Substitutions in a minibinder against a QdtA cupin protein

The target was a sugar 3,4-ketoisomerase QdtA cupin domain-containing protein, possibly just one of its domains.

Target sequence: MKILQGGFFEDHRGIVSFNNLLDLNLVKRMYVIENIDKEICRAWQGHQIEKRWFVAVNGLFEIKVVKIDDFKTPSDKLESESFVLKGKSMDSLYIEEGHATSIQALEPNSKLVVFSDYNLGEIKDDYKFDSQKWKH

Starting binder sequence: SEAEAAFAANFNEEAEAKFLVDLYKNARESGRSPKQAFRLIENYLRQYSGNDGELSPLMRRVLAKARERIREMEAQ

In silico complex, binder last:
């Protein structure tokens, strides 16, 4: 995992936010997540093959990431790493294959864009694990 | 690293200290302990750190400023 740092320019008209480090040539699909409130935690979604890029475009998110040892029988004792994405900066959290994620909004009206390097349905790579498996 | 340089280029020390305090408050309102809320703001800064997770002098200064404000707030 790593942060691909974005930026913004602000003046009297408002804000232009950008990311000049995310290579859009790798991206084949995107979708937007908006949780109903801060109580919702989307955990744990795993991908063995897909790479993902997370970008908060509004609000604030905590993203926890676990490197999976074995997708068939992952250990319950794996450690998570926490990242915070804020909408103004347009930072991207890049996640290599072989990881699971949890997604929680820390503010109302938070919107997270998710990019993937695979088209929808191109591969079967959607692994779900119990939300309590790696405690937050 | 490039991430550290880009962070510094967009950096406003006062705004970032305010953001860390707000992040702490948000975590506390969501039920996290003071220890957990402090860990969250430290982890946020470390996500921009280099190879060994060391905070830059600028980041350390911002963190110290936020910690002082948080301690004053909790003492009330």
């Amino acid at each position: 995992m790593k942060i691909l740092q974005g930026g913004f320019f602000e003046d009297h008209r408002g804000i232009v936010s950008f990311n000049n480090l995310l290579d859009l040539n790798l991206v084949k699909r995107m979708y937007v997540i908006e949780n109903i409130d801060k109580e919702i935690c989307r955990a744990w979604q795993g991908h063995q093959i897909e790479k993902r890029w997370f970008v908060a475009v509004n609000g604030l998110f905590e993203i926890k990431v676990v490197k999976i040892d074995d997708f068939k029988t992952p250990s319950d004792k794996l450690e998570s790493e926490s990242f915070v994405l804020k909408g103004k900066s347009m930072d991207s959290l890049y996640i290599e294959e072989g990881h699971a994620t949890s997604i929680q909004a820390l503010e109302p009206n938070s919107k997270l864009v998710v990019f993937s390097d695979y088209n929808l349905g191109e591969i079967k790579d959607d692994y779900k694990f119990d939300s309590q498996k790696w405690k937050h | 690293s490039e991430a550290e340089a880009a962070f510094a280029a967009n950096f406003n020390e006062e705004a970032e200290a305010k953001f860390l305090v707000d992040l702490y408050k948000n975590a506390r309102e969501s039920g996290r302990s003071p220890k957990q809320a402090f860990r969250l703001i430290e982890n946020y800064l470390r996500q921009y750190s280099g190879n060994d997770g060391e905070l830059s002098p600028l980041m350390r200064r911002v963190l110290a400023k936020a910690r002082e404000r948080i301690r004053e707030m909790e003492a009330q």

All structures and effects on binding described here were computed, not measured in a laboratory.

Trial 1. Our calculations indicated that R32Y with Q36R favored complex formation. In a binder loop, Arg32 had formed a salt bridge with target Glu62. Tyr32 hydrogen-bonded to that glutamate and lay against it and the target's Gln104 and Leu106. In helix 3, Arg36 took over the salt bridge and reached target His136, despite approaching the like-charged Lys64. Some contacts shifted elsewhere, but the pair plausibly added buried surface while keeping the charge pairing. This design became the reference.

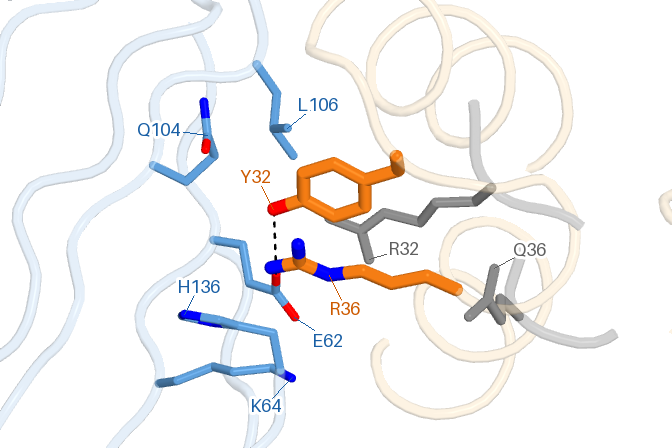
R32Y and Q36R near target Glu62, Gln104 and Leu106, with old side chains gray, new ones orange and target residues blue. Here and below, any dashes link polar atoms that lie close in one sampled model; a bond that most other predictions lack is treated as absent in the text.

Trial 2. Introducing N26Q and S30K into helix 2 sharply lowered the predicted affinity. Asn26 had rested on target Leu106, while Ser30 hydrogen-bonded to the backbone of target Lys38 and Ala105. The variant could not be placed reliably, so crowding by the longer side chains, or repulsion from Lys38, remained conjecture. The reference stood.

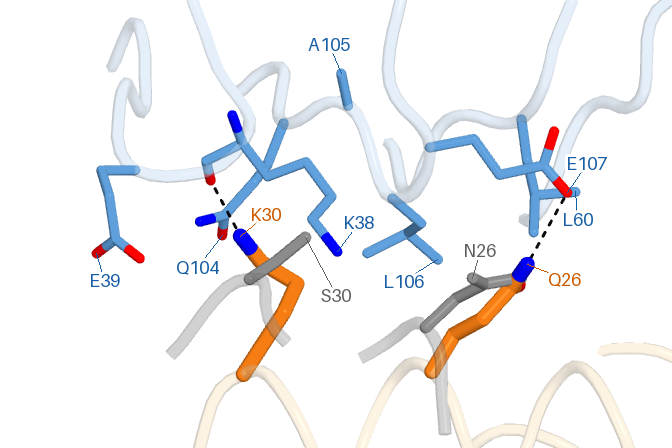
N26Q and S30K near target Lys38, Ala105 and Leu106.

Trial 3. With N10R and D22R, the complex was predicted to form more readily. Neither original residue had held a steady target contact. Arg10 in helix 1 now formed a salt bridge with target Asp91, and Arg22 in helix 2 another with target Glu107. Long, positive side chains apparently suited these acidic sites, and both were carried into the new reference.

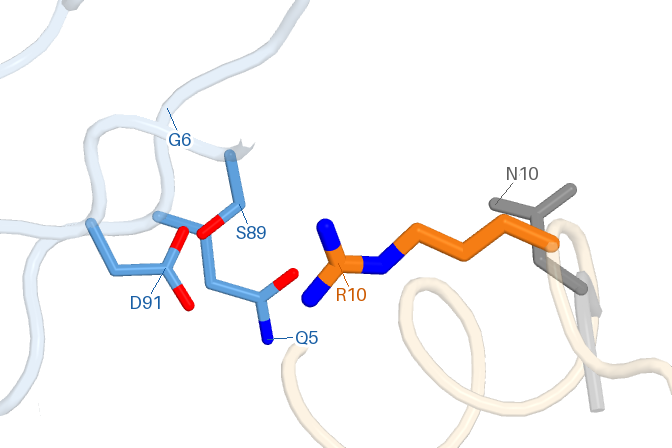
N10R near target Gln5, Gly6 and Asp91.

Trial 4. Adding Y44L and Y48E to helix 3 was expected to make binding much weaker. Leu44 kept the tyrosine's contact with target Val84 but could not hydrogen-bond to target Lys86. Glu48 paired with that lysine, giving up Tyr48's packing on target Gln5 and Asp91 and its hydrogen bond to the latter. Binder Arg10 also lost its salt bridge. The new charge pair seemed a poor exchange, and both tyrosines stayed.

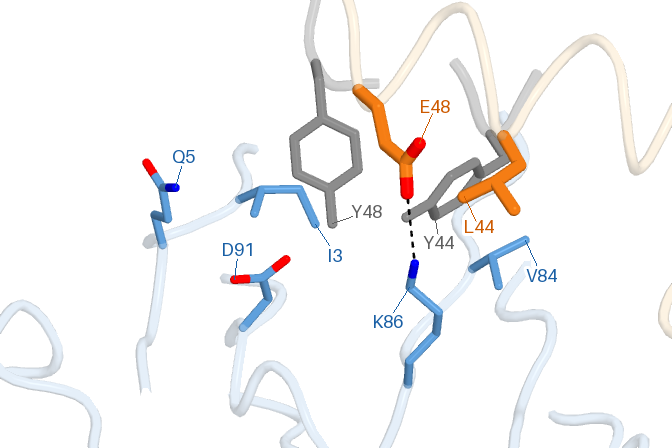
Y44L and Y48E near target Val84, Lys86 and Asp91.

Trial 5. The calculations indicated that F19I with L23Q strongly disfavored complex formation. In helix 2, Phe19 had covered target Leu60 and Lys86, and Leu23 had met target Leu60 and Val84. No trustworthy binding arrangement emerged for the variant. Removing a ring and putting an amide on this hydrophobic patch may have undermined it, and the reference was kept.

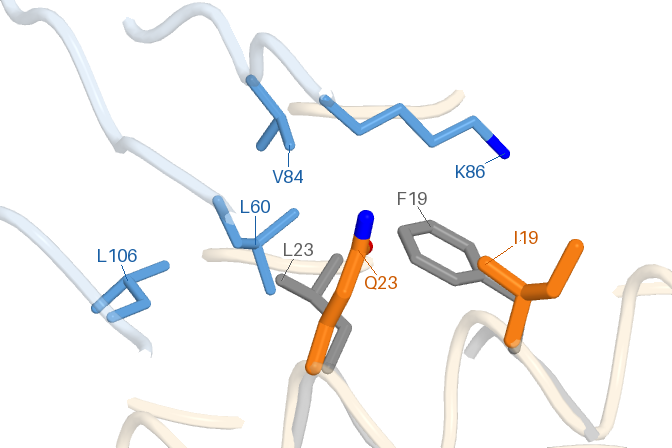
F19I and L23Q, overlaid on the reference pose, near target Leu60, Val84 and Lys86.

Trial 6. Introducing N26Y and S30Q greatly reduced the computed affinity. Tyr26 preserved the asparagine's contact with target Leu60 and hydrogen bond to Glu107, but left Leu106. Gln30 lost the serine's hydrogen bond to the target Lys38 backbone, and binder Tyr32 came away from target Gln104 and Leu106. As in trial 2, this end of helix 2 seemed short of room, and neither substitution was kept.

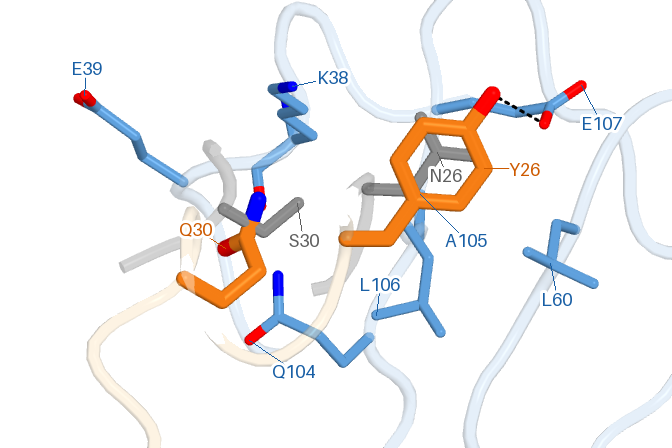
N26Y and S30Q near target Lys38, Leu60, Leu106 and Glu107.

Trial 7. With R39Q and Q47R in helix 3, the modelled complex formed far less readily. Gln39 removed a positive charge near target Lys64, but also a hydrogen bond to the target His136 backbone. Arg47 gained a salt bridge with target Glu81 and moved its backbone hydrogen bond from target Val84 to Ser82. Binder Arg10 and Leu40 lost contacts, suggesting that the binder had shifted. The reference was unchanged.

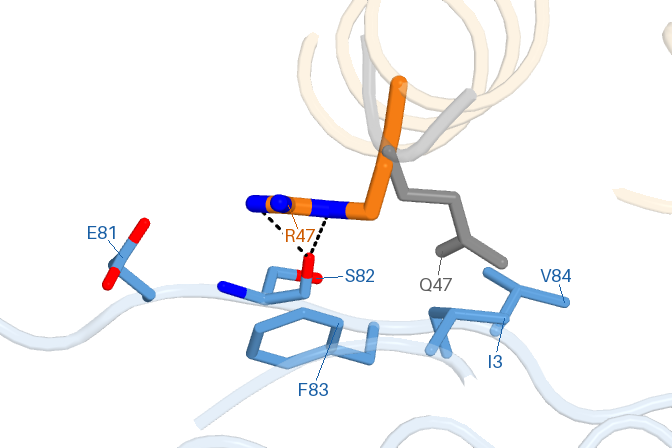
Q47R near target Glu81, Ser82, Phe83 and Val84.

Trial 8. Adding R10E and L23F was predicted to weaken binding greatly. Glu10 lost the salt bridge to target Asp91, as expected for a reversed charge. Phe23 extended the leucine's packing to target Leu106, yet binder Asn26 lost contacts and Arg36 parted from target Glu62. Either charge or bulk could have been responsible, and both substitutions were dropped.

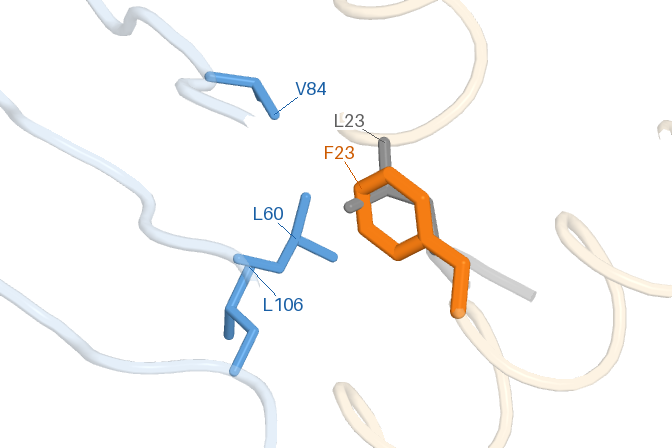
L23F near target Leu60, Val84 and Leu106.

Trial 9. Our calculations indicated that F19Y with Y32E heavily disfavored the complex. Its geometry was too uncertain to read contacts from. Tyr19 added a hydroxyl to the ring that had lain on target Leu60 and Lys86, while Glu32 put an acid where tyrosine had bonded to target Glu62. Repulsion there was plausible but unproven, and the reference remained.

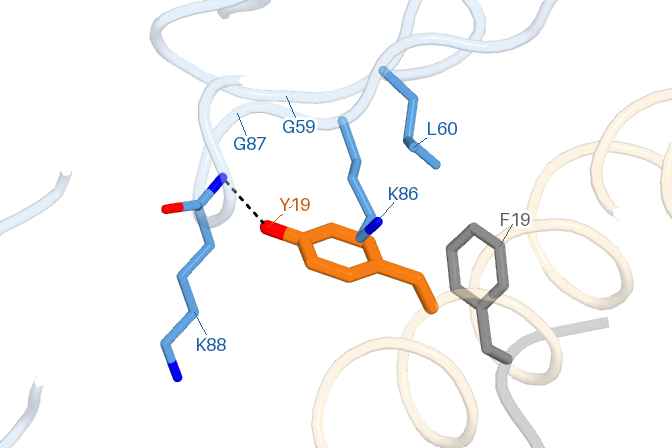
F19Y near target Leu60 and Lys86.

Trial 10. Introducing E29K and V62I left the predicted affinity about the same. Lys29 in helix 2 gave up the glutamate's salt bridge with target Lys38, and binder position 62, in helix 4, had no steady target contact either way. The bridge thus appeared dispensable, but the reference was not replaced.

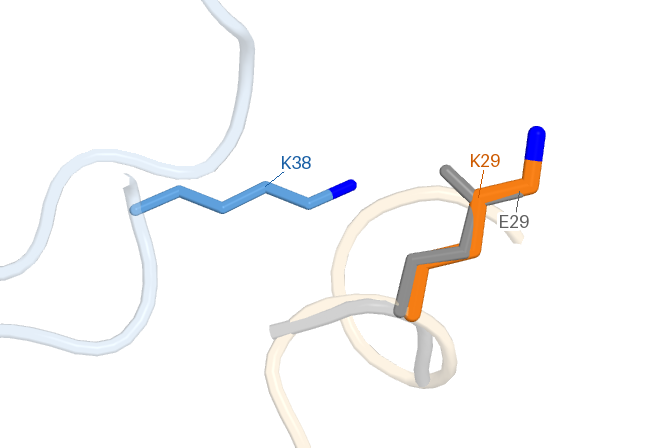
E29K near target Lys38.

Trial 11. With A3Q and N26G, the complex was expected to form more readily. Gln3 in helix 1 only grazed target Gln5, to which Ala3 had made a backbone hydrogen bond. Gly26 shed the asparagine's packing and its hydrogen bond to target Glu107. These losses did not explain the gain, although a smaller residue may have let helix 2 settle, as binder Arg22 reached target Leu60 and Ser30 bonded to the target Ala105 backbone. This became the reference.

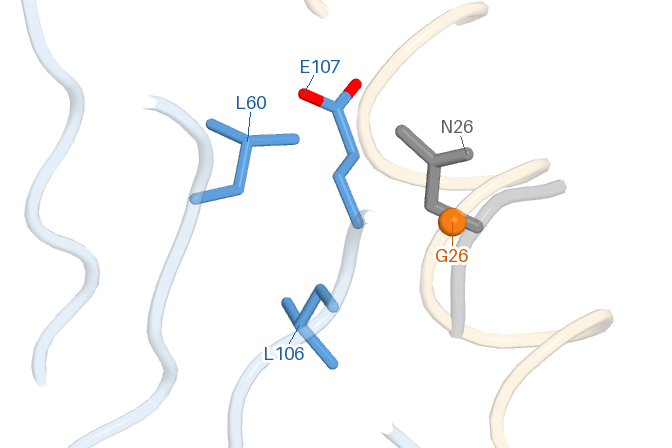
N26G near target Leu60, Leu106 and Glu107.

Trial 12. Adding G26A and N43A was predicted to make binding tighter. Ala26 set its methyl group against target Leu106, which glycine had hardly reached. In helix 3, Ala43 brushed target Ser82, whereas Asn43 had made no steady contact. Alanine favors helices, so either substitution may also have steadied the binder. Both entered the reference.

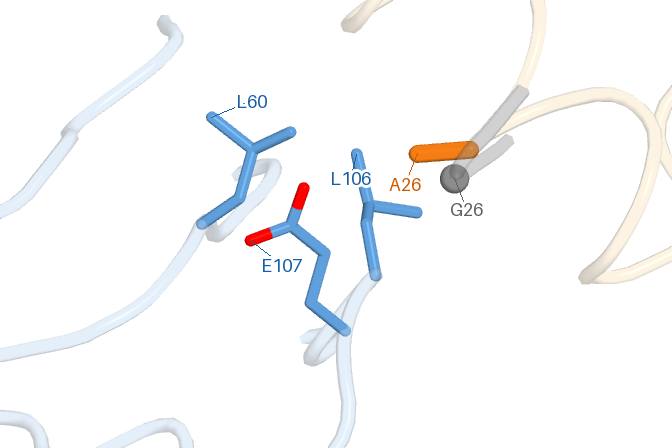
G26A near target Leu60, Leu106 and Glu107.

Trial 13. The calculations indicated that A6Y with S30P strongly disfavored complex formation. Tyr6 in helix 1 lost the alanine's faint contact with target Gln5. Pro30 pressed on target Lys38, which serine now only skimmed, but proline lacks a backbone amide hydrogen and may have distorted helix 2. The contacts alone did not explain the drop, and the reference held.

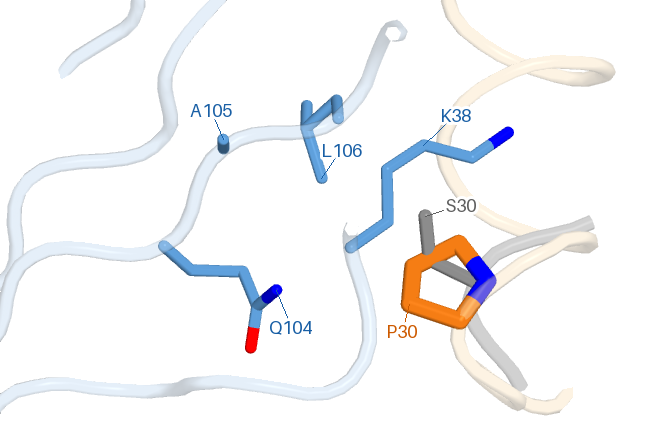
S30P near target Lys38, Ala105 and Leu106.

Trial 14. Introducing F7Y and L40F markedly lowered the modelled affinity. Tyr7 in helix 1 lost a glancing contact with target Gln5. In helix 3, Phe40 kept the leucine's packing on target Glu62 and Val84 and added Leu106. However, binder Ala26 lost Leu106 and Tyr32 lost Glu62, suggesting that the ring displaced its neighbors. The pair was discarded.

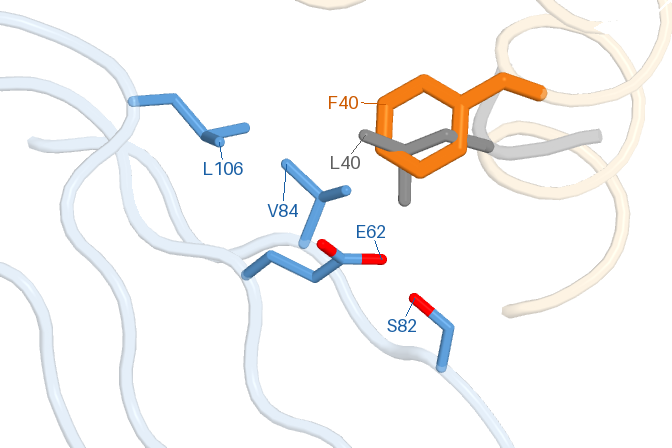
L40F near target Glu62, Val84 and Leu106.

Trial 15. With Q3D and F19Y, the predicted complex formed much less readily. Asp3 lost the backbone hydrogen bond that Gln3 made to target Gln5 in the current reference. Tyr19 sat only loosely over target Leu60 and Lys86, and binder Arg22 and Ala26 lost their partners. Together with trial 9, this hinted that a hydroxyl suited position 19 poorly. The reference was retained.

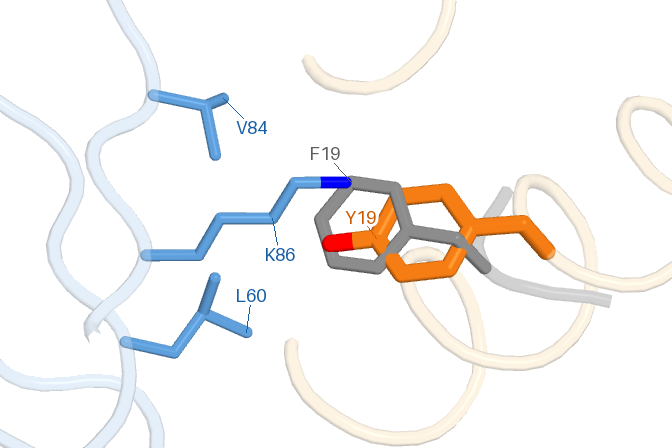
F19Y near target Leu60, Val84 and Lys86.

Trial 16. Adding K18E and S30N was expected to make binding little different. Position 18 in helix 2 had no steady target contact before or after. Asn30 improved on the serine's light touch by packing against target Leu106 and hydrogen-bonding to its backbone. Binder Tyr32 lost target Gln104 and Glu29 lost its salt bridge, perhaps cancelling the gain. The reference stayed.

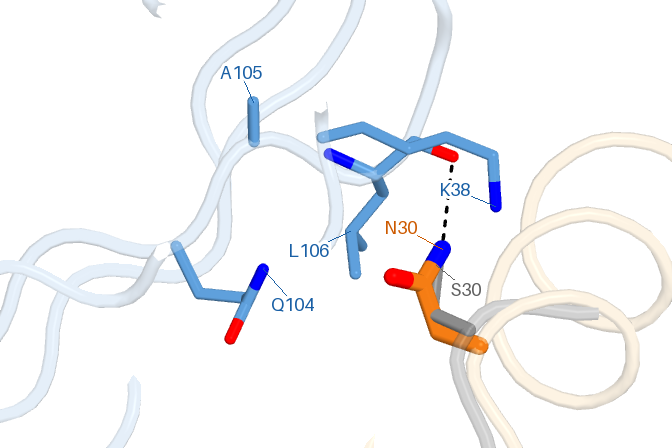
S30N near target Lys38, Gln104 and Leu106.

Trial 17. Our calculations indicated that E29A with S30N was roughly neutral toward complex formation. Ala29 could not form the salt bridge with target Lys38, which again seemed to matter little. Asn30 lay against target Leu106, this time without the hydrogen bond, and binder Tyr32 again left target Gln104. Neither substitution was adopted.

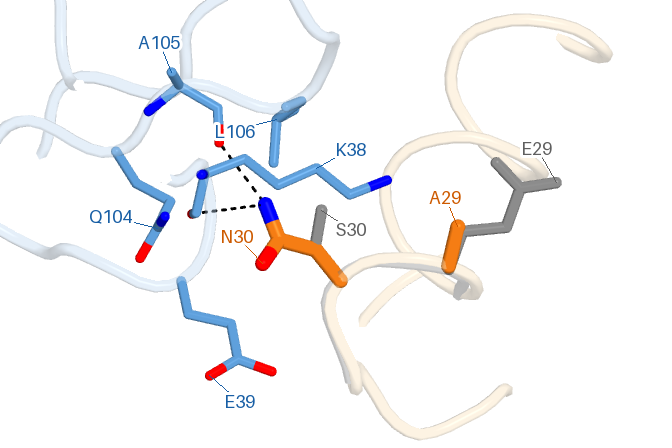
E29A and S30N near target Lys38, Gln104 and Leu106.

Trial 18. Introducing S30N and R71A kept the computed affinity essentially level. Neither arginine nor alanine at position 71, in helix 4, engaged the target steadily. Asn30 made both contacts with target Leu106, once more as binder Tyr32 lost target Gln104, so the reference stood.

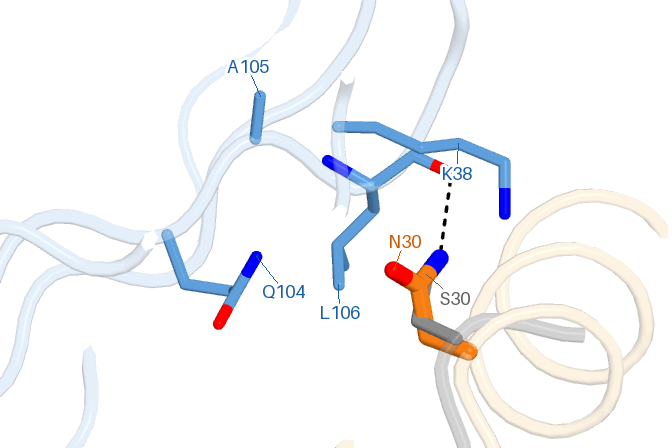
S30N near target Gln104, Ala105 and Leu106.

Trial 19. With S30N and L55F, the complex was predicted to form about as readily. Loop position 55 had no lasting target contact with either side chain. Asn30 repeated its exchange, gaining target Leu106 as binder Tyr32 lost target Gln104. It appeared to redistribute contacts without net benefit, and the reference was kept.

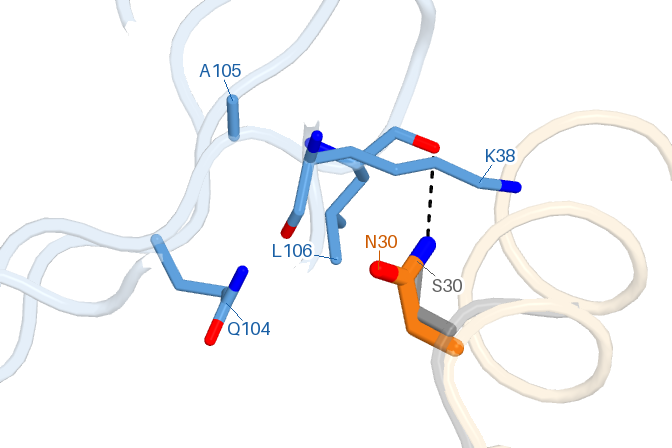
S30N beside target Lys38, Gln104 and Leu106.

The best design came from trial 12 and carried A3Q, N10R, D22R, N26A, R32Y, Q36R and N43A. It was predicted to bind far better than the start, with a confidently modelled interface.

Final binder sequence: SEQEAAFAARFNEEAEAKFLVRLYKAARESGYSPKRAFRLIEAYLRQYSGNDGELSPLMRRVLAKARERIREMEAQ

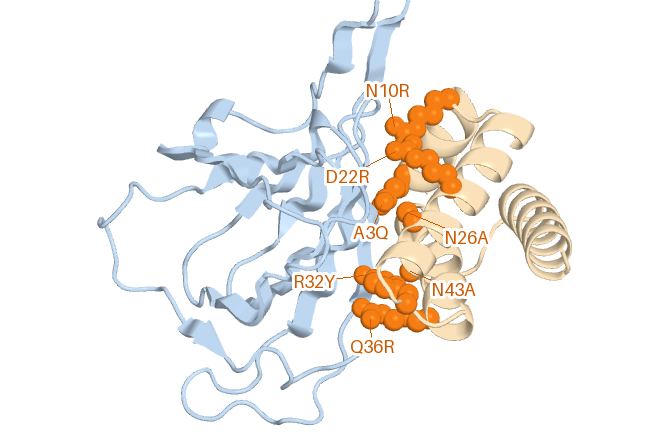
The final complex, with the target pale blue, the binder pale orange and side chains differing from the start as orange spheres.

Because substitutions came in pairs, individual roles remained inferences. The predictions favored a hydrophobic center, with binder Phe19, Leu23 and Leu40 over target Leu60 and Val84, and a small residue, best seen as Ala26, against target Leu106. Around it, they favored tyrosines that both packed and hydrogen-bonded: Tyr32 at target Glu62, Tyr44 at Val84 and Lys86, and Tyr48 at Gln5 and Asp91. Binder Gln47 bonded to the target Val84 backbone, while arginines at 10, 22 and 36 met target Asp91, Glu107 and Glu62, respectively.

Binder position 29 tolerated changes of charge, and position 30 accepted serine or asparagine. The predictions disfavored designs with large residues at 26, long side chains or proline at 30, phenylalanine at 23 or 40, replacements for Phe19, or acids at 10, 32 or 48. Above all, they favored adding a contact only where the neighboring ones could stay in place.